A nanobody against a RelE/ParE family toxin

This site poses a mixed chemical problem: a binder must cover helices where hydrophobic side chains lie among charged ones, mostly acids, while also meeting a strand with backbone groups available for hydrogen bonding. The target is a type II toxin-antitoxin system RelE/ParE family toxin from Flavobacterium, possibly one domain of it. All structures and binding outcomes here come from computation, with no experimental measurement behind them.

Target sequence: MIIYELSRLSKLDLEEIWVWTLDNFSINQADYYIENLIYKIEEHCKHLDNKIVVEQHFLDYKYVLYQSHYIFYLKTSENKISIVRVLHQNRNITRILKNHS

Starting nanobody: QVQLQESGGGLVQAGGSLRLSCAASGRTSLVFIMGWFRQAPGKEREFVAAVRKLGGNTYYADSVKGRFTISRDNAKNTVFLQMNSLKPEDTAVYYCAGGWLGSLVGSPDNYDYWGKGTQVTVSS

Structure prediction before any mutation:
Amino acid sequence: MIIYELSRLSKLDLEEIWVWTLDNFSINQADYYIENLIYKIEEHCKHLDNKIVVEQHFLDYKYVLYQSHYIFYLKTSENKISIVRVLHQNRNITRILKNHS
Amino acid sequence: QVQLQESGGGLVQAGGSLRLSCAASGRTSLVFIMGWFRQAPGKEREFVAAVRKLGGNTYYADSVKGRFTISRDNAKNTVFLQMNSLKPEDTAVYYCAGGWLGSLVGSPDNYDYWGKGTQVTVSS
């Protein structure tokens, strides 16, 4: 069973996404977007566990796309991934990830 | 910052019922799962039940399935634990917990915020 954990920075990213969605849409839309983004992570873990997905790579990271956000992750142990960042596709992702250790 | 306040604990005879409440205050909009853990004297804190903010998904420890029901009132940022058919083994301090969604719903490490606890004592 593949499990995931949210890094400190990814939690801050998710908070920023929630606030942006609230400011531009509604609290219901903000909650819905976050829940479905997390659901995407959960489904990806299941697909990794069953080996039915080919992982996408960018720089030293792996990722999955949900709507307009890339969800970047790393394998931290045999059965665990860490969600390291959740970044809008319009951001300077290369710069952000190169500064990430 | 989120504060969690439990209420509804007390003394009850075996076979009886109690309803625990946990009110969340502060930045409650970022609490995507809320749940209950309990700790009996001399034992490790154990998972009881949890509920997601959206979708209505609930989770229960095997020891309480069919007896306990968790529910959530998002408008009031409050979670409830209806405990029926109580047994002396249910005697514990019950803690409310909240946090982001994680893979291991039953792990205390997935919860960022904790209440101070409320005592439940089930007499035989």

Numbering is sequential along each chain rather than following an antibody scheme. Substitutions are always in the binder, and the residues they contact are the target's. Each round is compared with the reference, the best design so far.

Round 1 changes serine 29 to alanine in CDR1, where the serine rests against target Trp18. Predicted affinity increases, and this design becomes the reference. Ala29 keeps that contact, while binder Phe32 gains Trp18 and leaves Glu35. A methyl group may suit the indole ring, though the neighbor's adjustment could matter as much.

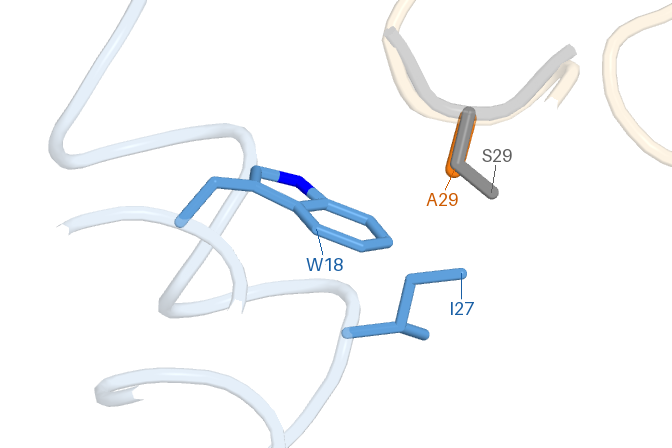
Serine 29 to alanine beside target Trp18 and Ile27, with the old side chain gray, the new one orange and target residues blue. Only one of the repeated predictions is pictured each time, with dashes for its possible hydrogen bonds; the text goes by what most predictions agree on, which may be fewer bonds.

Round 2 combines arginine 52 to glutamine in CDR2 with leucine 101 to valine, glycine 102 to threonine and serine 103 to asparagine in CDR3. Arg52 forms salt bridges with Glu35 and Glu42, Leu101 packs against Ile38, and Gly102 grazes Tyr4. Ser103 lies against Ile3 and Tyr4, hydrogen bonding to the Tyr4 backbone. The calculation disfavors the set. Gln52 has no lasting partner, and Asn103 keeps the hydrogen bond but loses Ile3. Their effects cannot be separated.

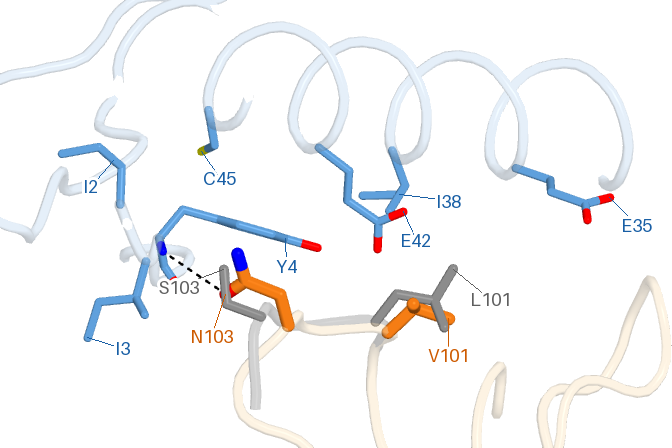
Serine 103 to asparagine and leucine 101 to valine, with target Ile3, Tyr4 and Ile38.

Round 3 tries arginine 27 to leucine, leucine 54 to valine, tryptophan 100 to isoleucine and serine 103 to tryptophan. Arg27 pairs with Glu15, Leu54 touches Asp31 and Glu35, Trp100 spans Leu6, Lys11, Leu14, Glu15 and Ile34, and Ser103 holds the strand. Predicted affinity falls sharply, and the binder cannot be placed reliably. Removing the broad ring at 100 and adding one at 103 are both plausible causes.

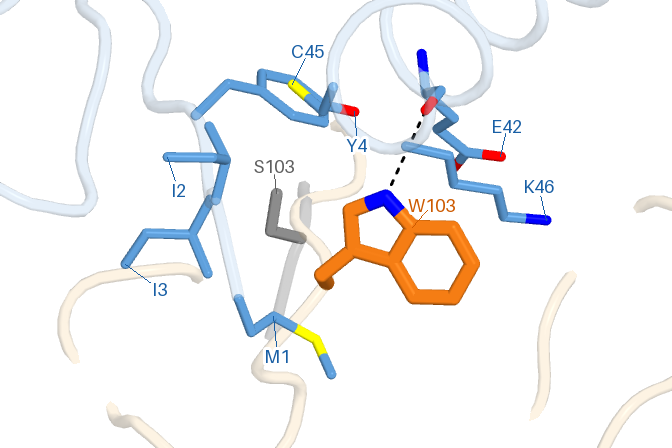
Serine 103 to tryptophan, with target Ile3, Tyr4 and Glu42.

Round 4 changes only serine 103 to threonine, at the contact with Ile3 and Tyr4. Predicted binding is weaker. Thr103 still touches those residues but lacks the hydrogen bond, and binder Phe32 leaves Trp18. The branched side chain may fit the strand edge less comfortably.

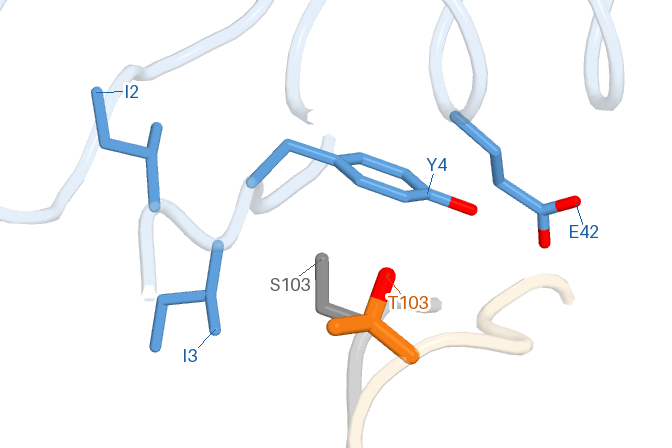
Serine 103 to threonine beside target Ile3 and Tyr4.

Round 5 pairs serine 103 to threonine with leucine 101 to alanine, changing the residues that meet the strand and Ile38. The pair is expected to reduce affinity. Ala101 gives up Ile38 and forms a backbone hydrogen bond to Tyr4. Thr103 retains its own hydrogen bond here, so losing that bond is unlikely to be threonine's whole problem.

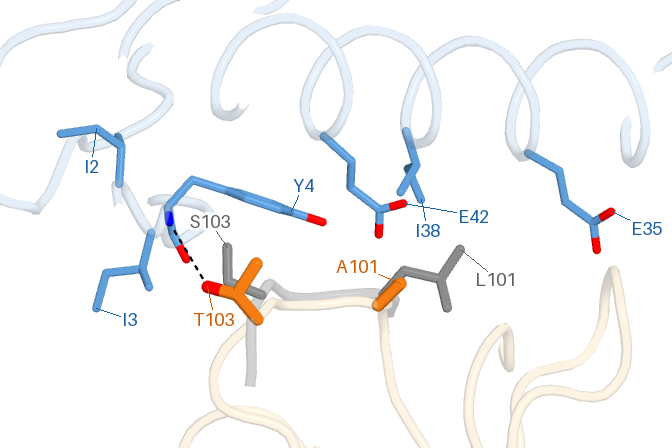
Serine 103 to threonine and leucine 101 to alanine, with target Ile3, Tyr4 and Ile38.

Round 6 takes glycine 102 to alanine, at a position that only brushes Tyr4. Predicted affinity is essentially unchanged, and the reference stays. Ala102 is just as peripheral, suggesting room for a methyl group but little for it to do.

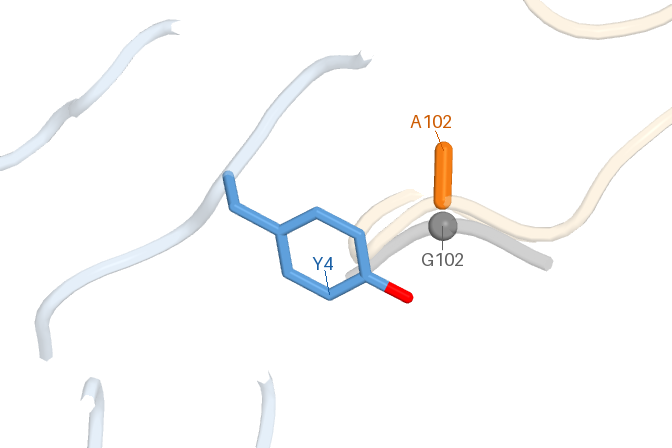
Glycine 102 to alanine near target Tyr4.

Round 7 changes phenylalanine 32 to histidine and glycine 102 to methionine. Phe32 lies against Trp18, Asp31 and Ile34, while Gly102 hardly meets Tyr4. Predicted affinity decreases. Met102 reaches Leu6, but His32 keeps only Ile34. A smaller, more polar ring may cover this helix face less well, although it is not tested alone.

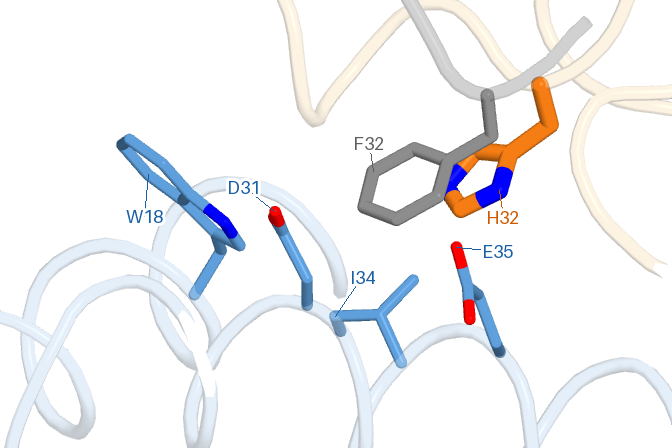
Phenylalanine 32 to histidine among target Trp18, Asp31, Ile34 and Glu35.

Round 8 substitutes serine 103 to methionine, replacing the hydroxyl beside the Tyr4 backbone. Predicted binding is much weaker, with no dependable model of the complex. This substitution stands alone, and its result suggests that the strand edge needs a short polar side chain.

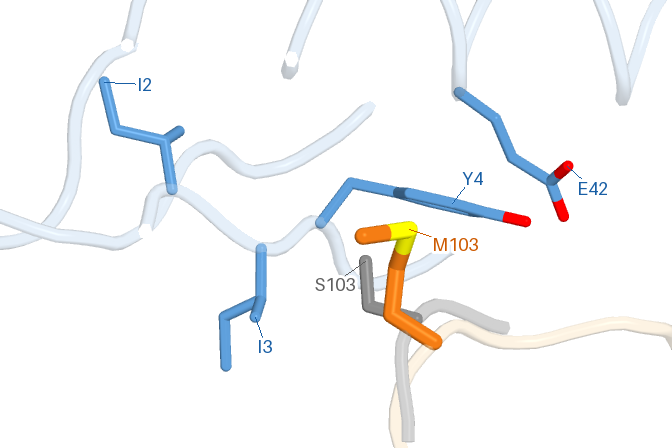
Serine 103 to methionine, with target Ile3, Tyr4 and Glu42.

Round 9 brings together arginine 52 to lysine, tryptophan 100 to tyrosine, leucine 101 to alanine and glycine 102 to alanine. The old residues respectively pair with Glu35 and Glu42, cover the patch around Leu14, touch Ile38 and graze Tyr4. The calculation favors the set, and all four enter the reference. Tyr100 packs against Lys11 and Glu15 and hydrogen bonds to Glu15, while Ala101 meets Tyr4 and Ile38. Lys52 has no persistent contact, so the Arg52 salt bridges appear dispensable here. Binder Arg27 trades Glu15 for Trp18. A smaller residue at 101 might let the loop settle closer, but no single substitution can take the credit.

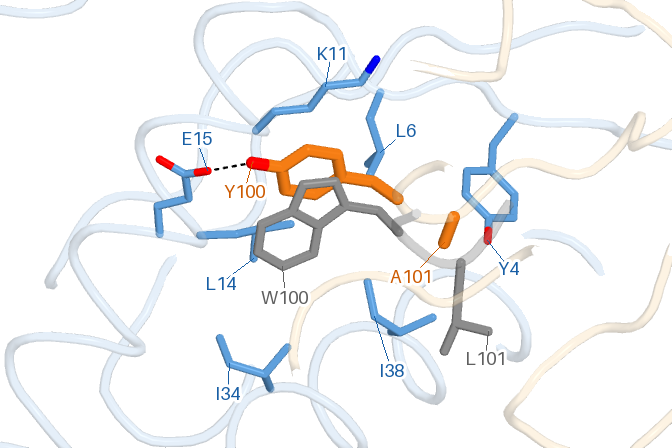
Tryptophan 100 to tyrosine and leucine 101 to alanine, with target Tyr4, Lys11, Glu15 and Ile38.

Round 10 tests leucine 54 to aspartate, alanine 101 to serine, asparagine 110 to glycine and aspartate 112 to arginine. Leu54 now lies against Glu35, Ile38 and Tyr39, Ala101 touches Tyr4 and Ile38, Asn110 skims Glu5, and Asp112 pairs with Lys11. Predicted affinity falls steeply, leaving the binding geometry uncertain. Like charges may be responsible, since the old arrangement would put Asp54 near Glu35 and Arg112 near Lys11.

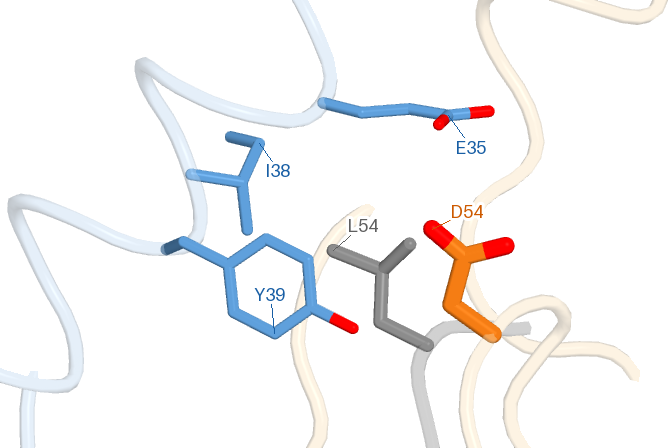
Leucine 54 to aspartate, laid onto the earlier pose, with target Glu35, Ile38 and Tyr39.

Round 11 changes asparagine 110 to arginine, where the asparagine scarcely reaches Glu5. The calculation strongly disfavors it. Arg110 packs against Tyr4 and the binder shifts, with its Lys53 switching from Glu35 to Asp31 and its Phe32 leaving Ile38. A long side chain at the margin can apparently disturb the whole fit.

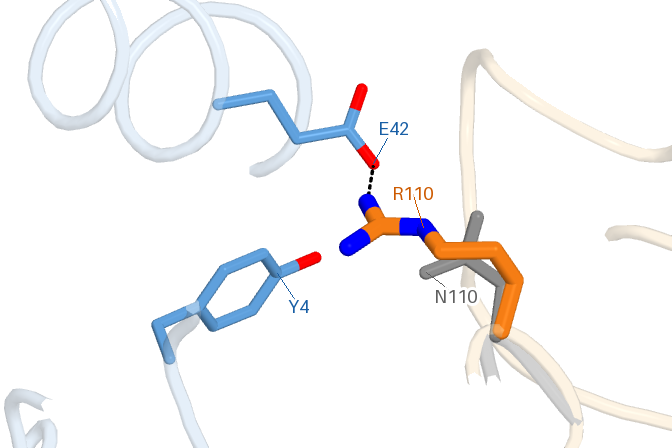
Asparagine 110 to arginine near target Tyr4 and Glu42, with the old binder laid onto the new pose.

Round 12 combines leucine 54 to phenylalanine and serine 103 to proline. Leu54 covers Glu35, Ile38 and Tyr39, while Ser103 bonds to the Tyr4 backbone through both its side chain and its main chain. Predicted affinity decreases greatly, and no trustworthy arrangement emerges. Proline has neither a hydroxyl nor a backbone NH, which could undo the strand pairing, though Phe54 may also contribute.

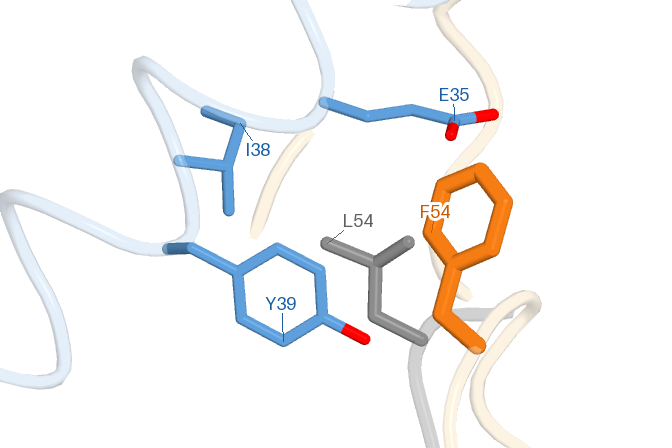
Leucine 54 to phenylalanine, laid onto the earlier pose, with target Glu35, Ile38 and Tyr39.

Round 13 makes tyrosine 100 to histidine and alanine 102 to leucine. Tyr100 sits against Lys11 and Glu15, and Ala102 lightly touches Tyr4. Predicted binding is far weaker. The binder moves, carrying His100 to Tyr4 and Leu6, and Leu102 to Glu35, Ile38 and Glu42. These new contacts seem a poor exchange for the original seating of CDR3.

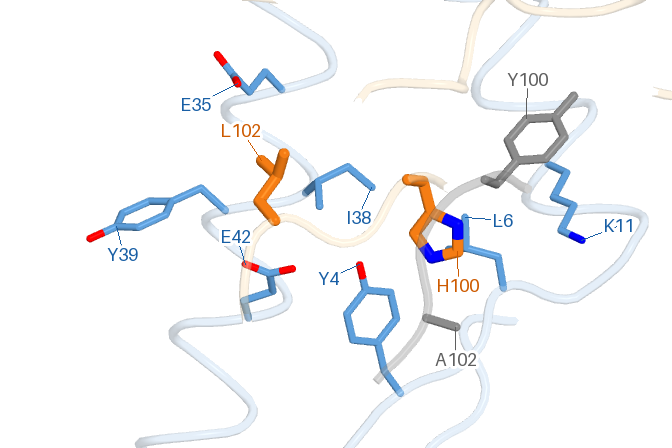
Tyrosine 100 to histidine and alanine 102 to leucine, with target Tyr4, Leu6, Glu35, Ile38 and Glu42.

Round 14 isolates arginine 27 to leucine, with Arg27 now lying against Trp18. It is expected to reduce affinity substantially. Leu27 touches both Glu15 and Trp18, so packing does not explain the drop. Positive charge near Glu15 may matter even without a steady salt bridge.

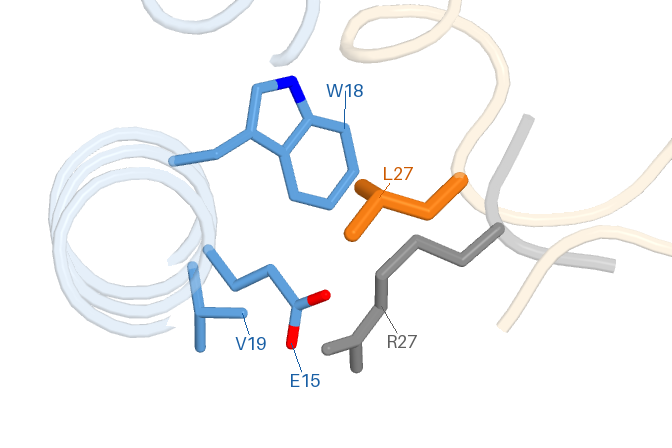
Arginine 27 to leucine beside target Glu15, Trp18 and Val19.

Round 15 applies arginine 27 to methionine, phenylalanine 32 to arginine, tyrosine 100 to glutamine and serine 103 to phenylalanine. The old residues respectively meet Trp18, the Ile34 to Ile38 helix face, Lys11 with Glu15, and the strand. Predicted affinity falls heavily, and the complex cannot be modelled with confidence. Stripping aromatic cover from the helices while crowding the strand probably disrupts several anchors together.

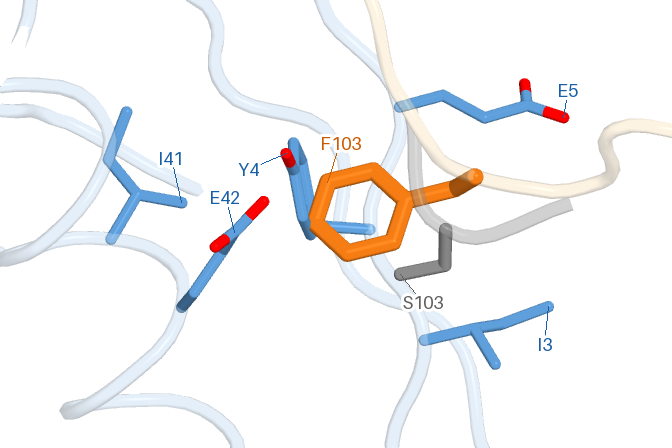
Serine 103 to phenylalanine, laid onto the earlier pose, with target Ile3, Tyr4 and Glu42.

Round 16 tries glycine 55 to aspartate, alanine 101 to valine, alanine 102 to tyrosine and tyrosine 113 to asparagine. Gly55 has no regular partner, Ala101 touches Tyr4 and Ile38, and Ala102 and Tyr113 brush Tyr4 and Glu15 respectively. The set is strongly disfavored by the calculation, which finds no convincing placement. Added bulk in CDR3 is one possible cause, and another acid near an acidic surface is a second.

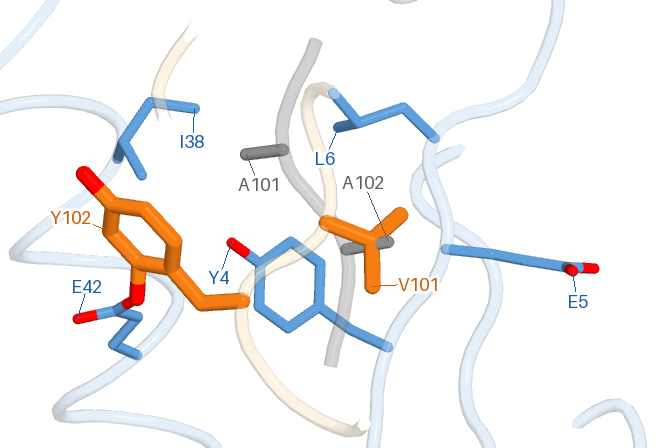
Alanine 101 to valine and alanine 102 to tyrosine, with target Tyr4, Leu6 and Ile38.

Round 17 changes alanine 29 to serine and tyrosine 100 to tryptophan. Ala29 rests on Trp18, and Tyr100 contacts Lys11 and Glu15. Predicted affinity rises, making this the reference. Ser29 keeps Trp18 and adds a hydrogen bond to Asp31, Trp100 extends coverage to Leu6 and Leu14, and binder Arg27 regains its Glu15 salt bridge. Broader hydrophobic burial and the added polar contacts could both help. Both substitutions restore starting residues, a reminder that a residue's value may depend on its companions.

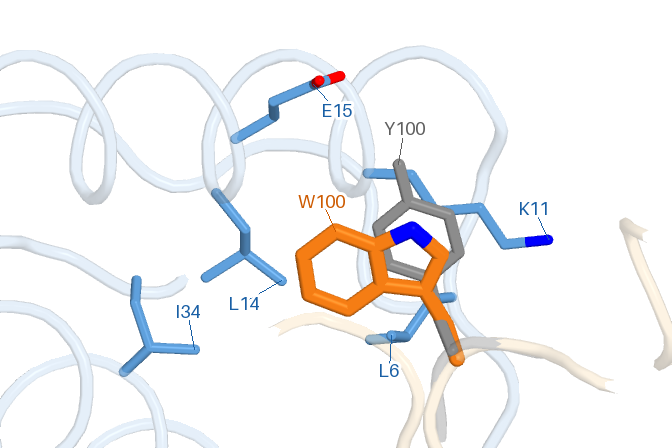
Tyrosine 100 to tryptophan among target Leu6, Lys11, Leu14 and Glu15.

Round 18 tests arginine 27 to lysine, phenylalanine 32 to glycine, leucine 54 to phenylalanine and leucine 104 to phenylalanine. Arg27 engages Glu15 and Trp18, Phe32 and Leu54 share the helix around Glu35 and Ile38, and Leu104 touches Ile3. Predicted binding is much weaker, without a reliable structure for the pair. Glycine would leave a gap where the Phe32 ring sat, but the other substitutions cannot be cleared.

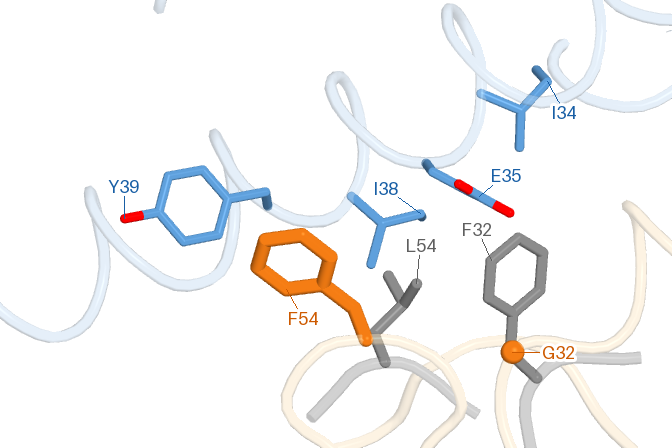
Leucine 54 to phenylalanine and phenylalanine 32 to glycine, with target Ile34, Glu35, Ile38 and Tyr39.

Round 19 makes serine 103 to threonine and leucine 104 to threonine. Both old residues touch Ile3, and Ser103 also bonds to the Tyr4 backbone. Predicted affinity decreases. Thr103 keeps the side-chain hydrogen bond but loses the main-chain one, Thr104 hardly reaches Ile3, and binder Ala101 leaves Ile38. The loop probably grips the strand less snugly.

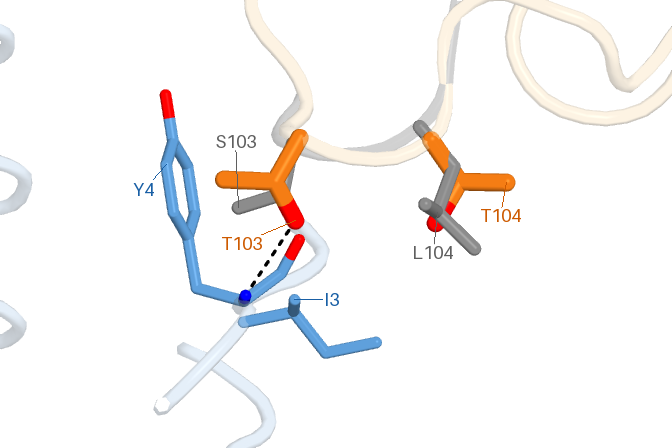
Serine 103 to threonine and leucine 104 to threonine beside target Ile3 and Tyr4.

The best design overall comes from round 17, with a confidently modelled interface and much stronger predicted binding than the start. Its net substitutions are arginine 52 to lysine, leucine 101 to alanine and glycine 102 to alanine, whose benefit is seen only as a group.

Final nanobody: QVQLQESGGGLVQAGGSLRLSCAASGRTSLVFIMGWFRQAPGKEREFVAAVKKLGGNTYYADSVKGRFTISRDNAKNTVFLQMNSLKPEDTAVYYCAGGWAASLVGSPDNYDYWGKGTQVTVSS

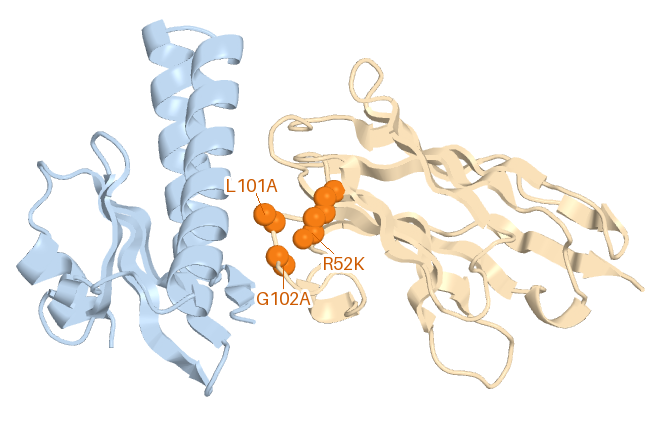
The whole final complex, with the target pale blue, the binder pale orange and side chains that differ from the start as orange spheres.

For this target, the predictions favor a small hydroxyl at binder position 103, where Ser103 bonds to the target's Tyr4 backbone, with hydrophobic Leu104 beside target Ile3 and compact residues at binder 101 and 102. On the helices they favor broad aromatic cover, with binder Trp100 over target Leu6, Lys11, Leu14 and Glu15, and binder Phe32 and Leu54 around target Ile38. Binder Leu30 and a small residue at 29 meet target Trp18. The preferred charges are complementary: binder Arg27, Lys53 and Asp112 face target Glu15, Glu35 and Lys11 respectively.

Single substitutions argue against a branched or long side chain at binder 103, leucine at 27 and arginine at 110. Less directly, the combined rounds suggest avoiding bulk at 102, loss of the large rings at 32 and 100, and like charges facing each other across the interface.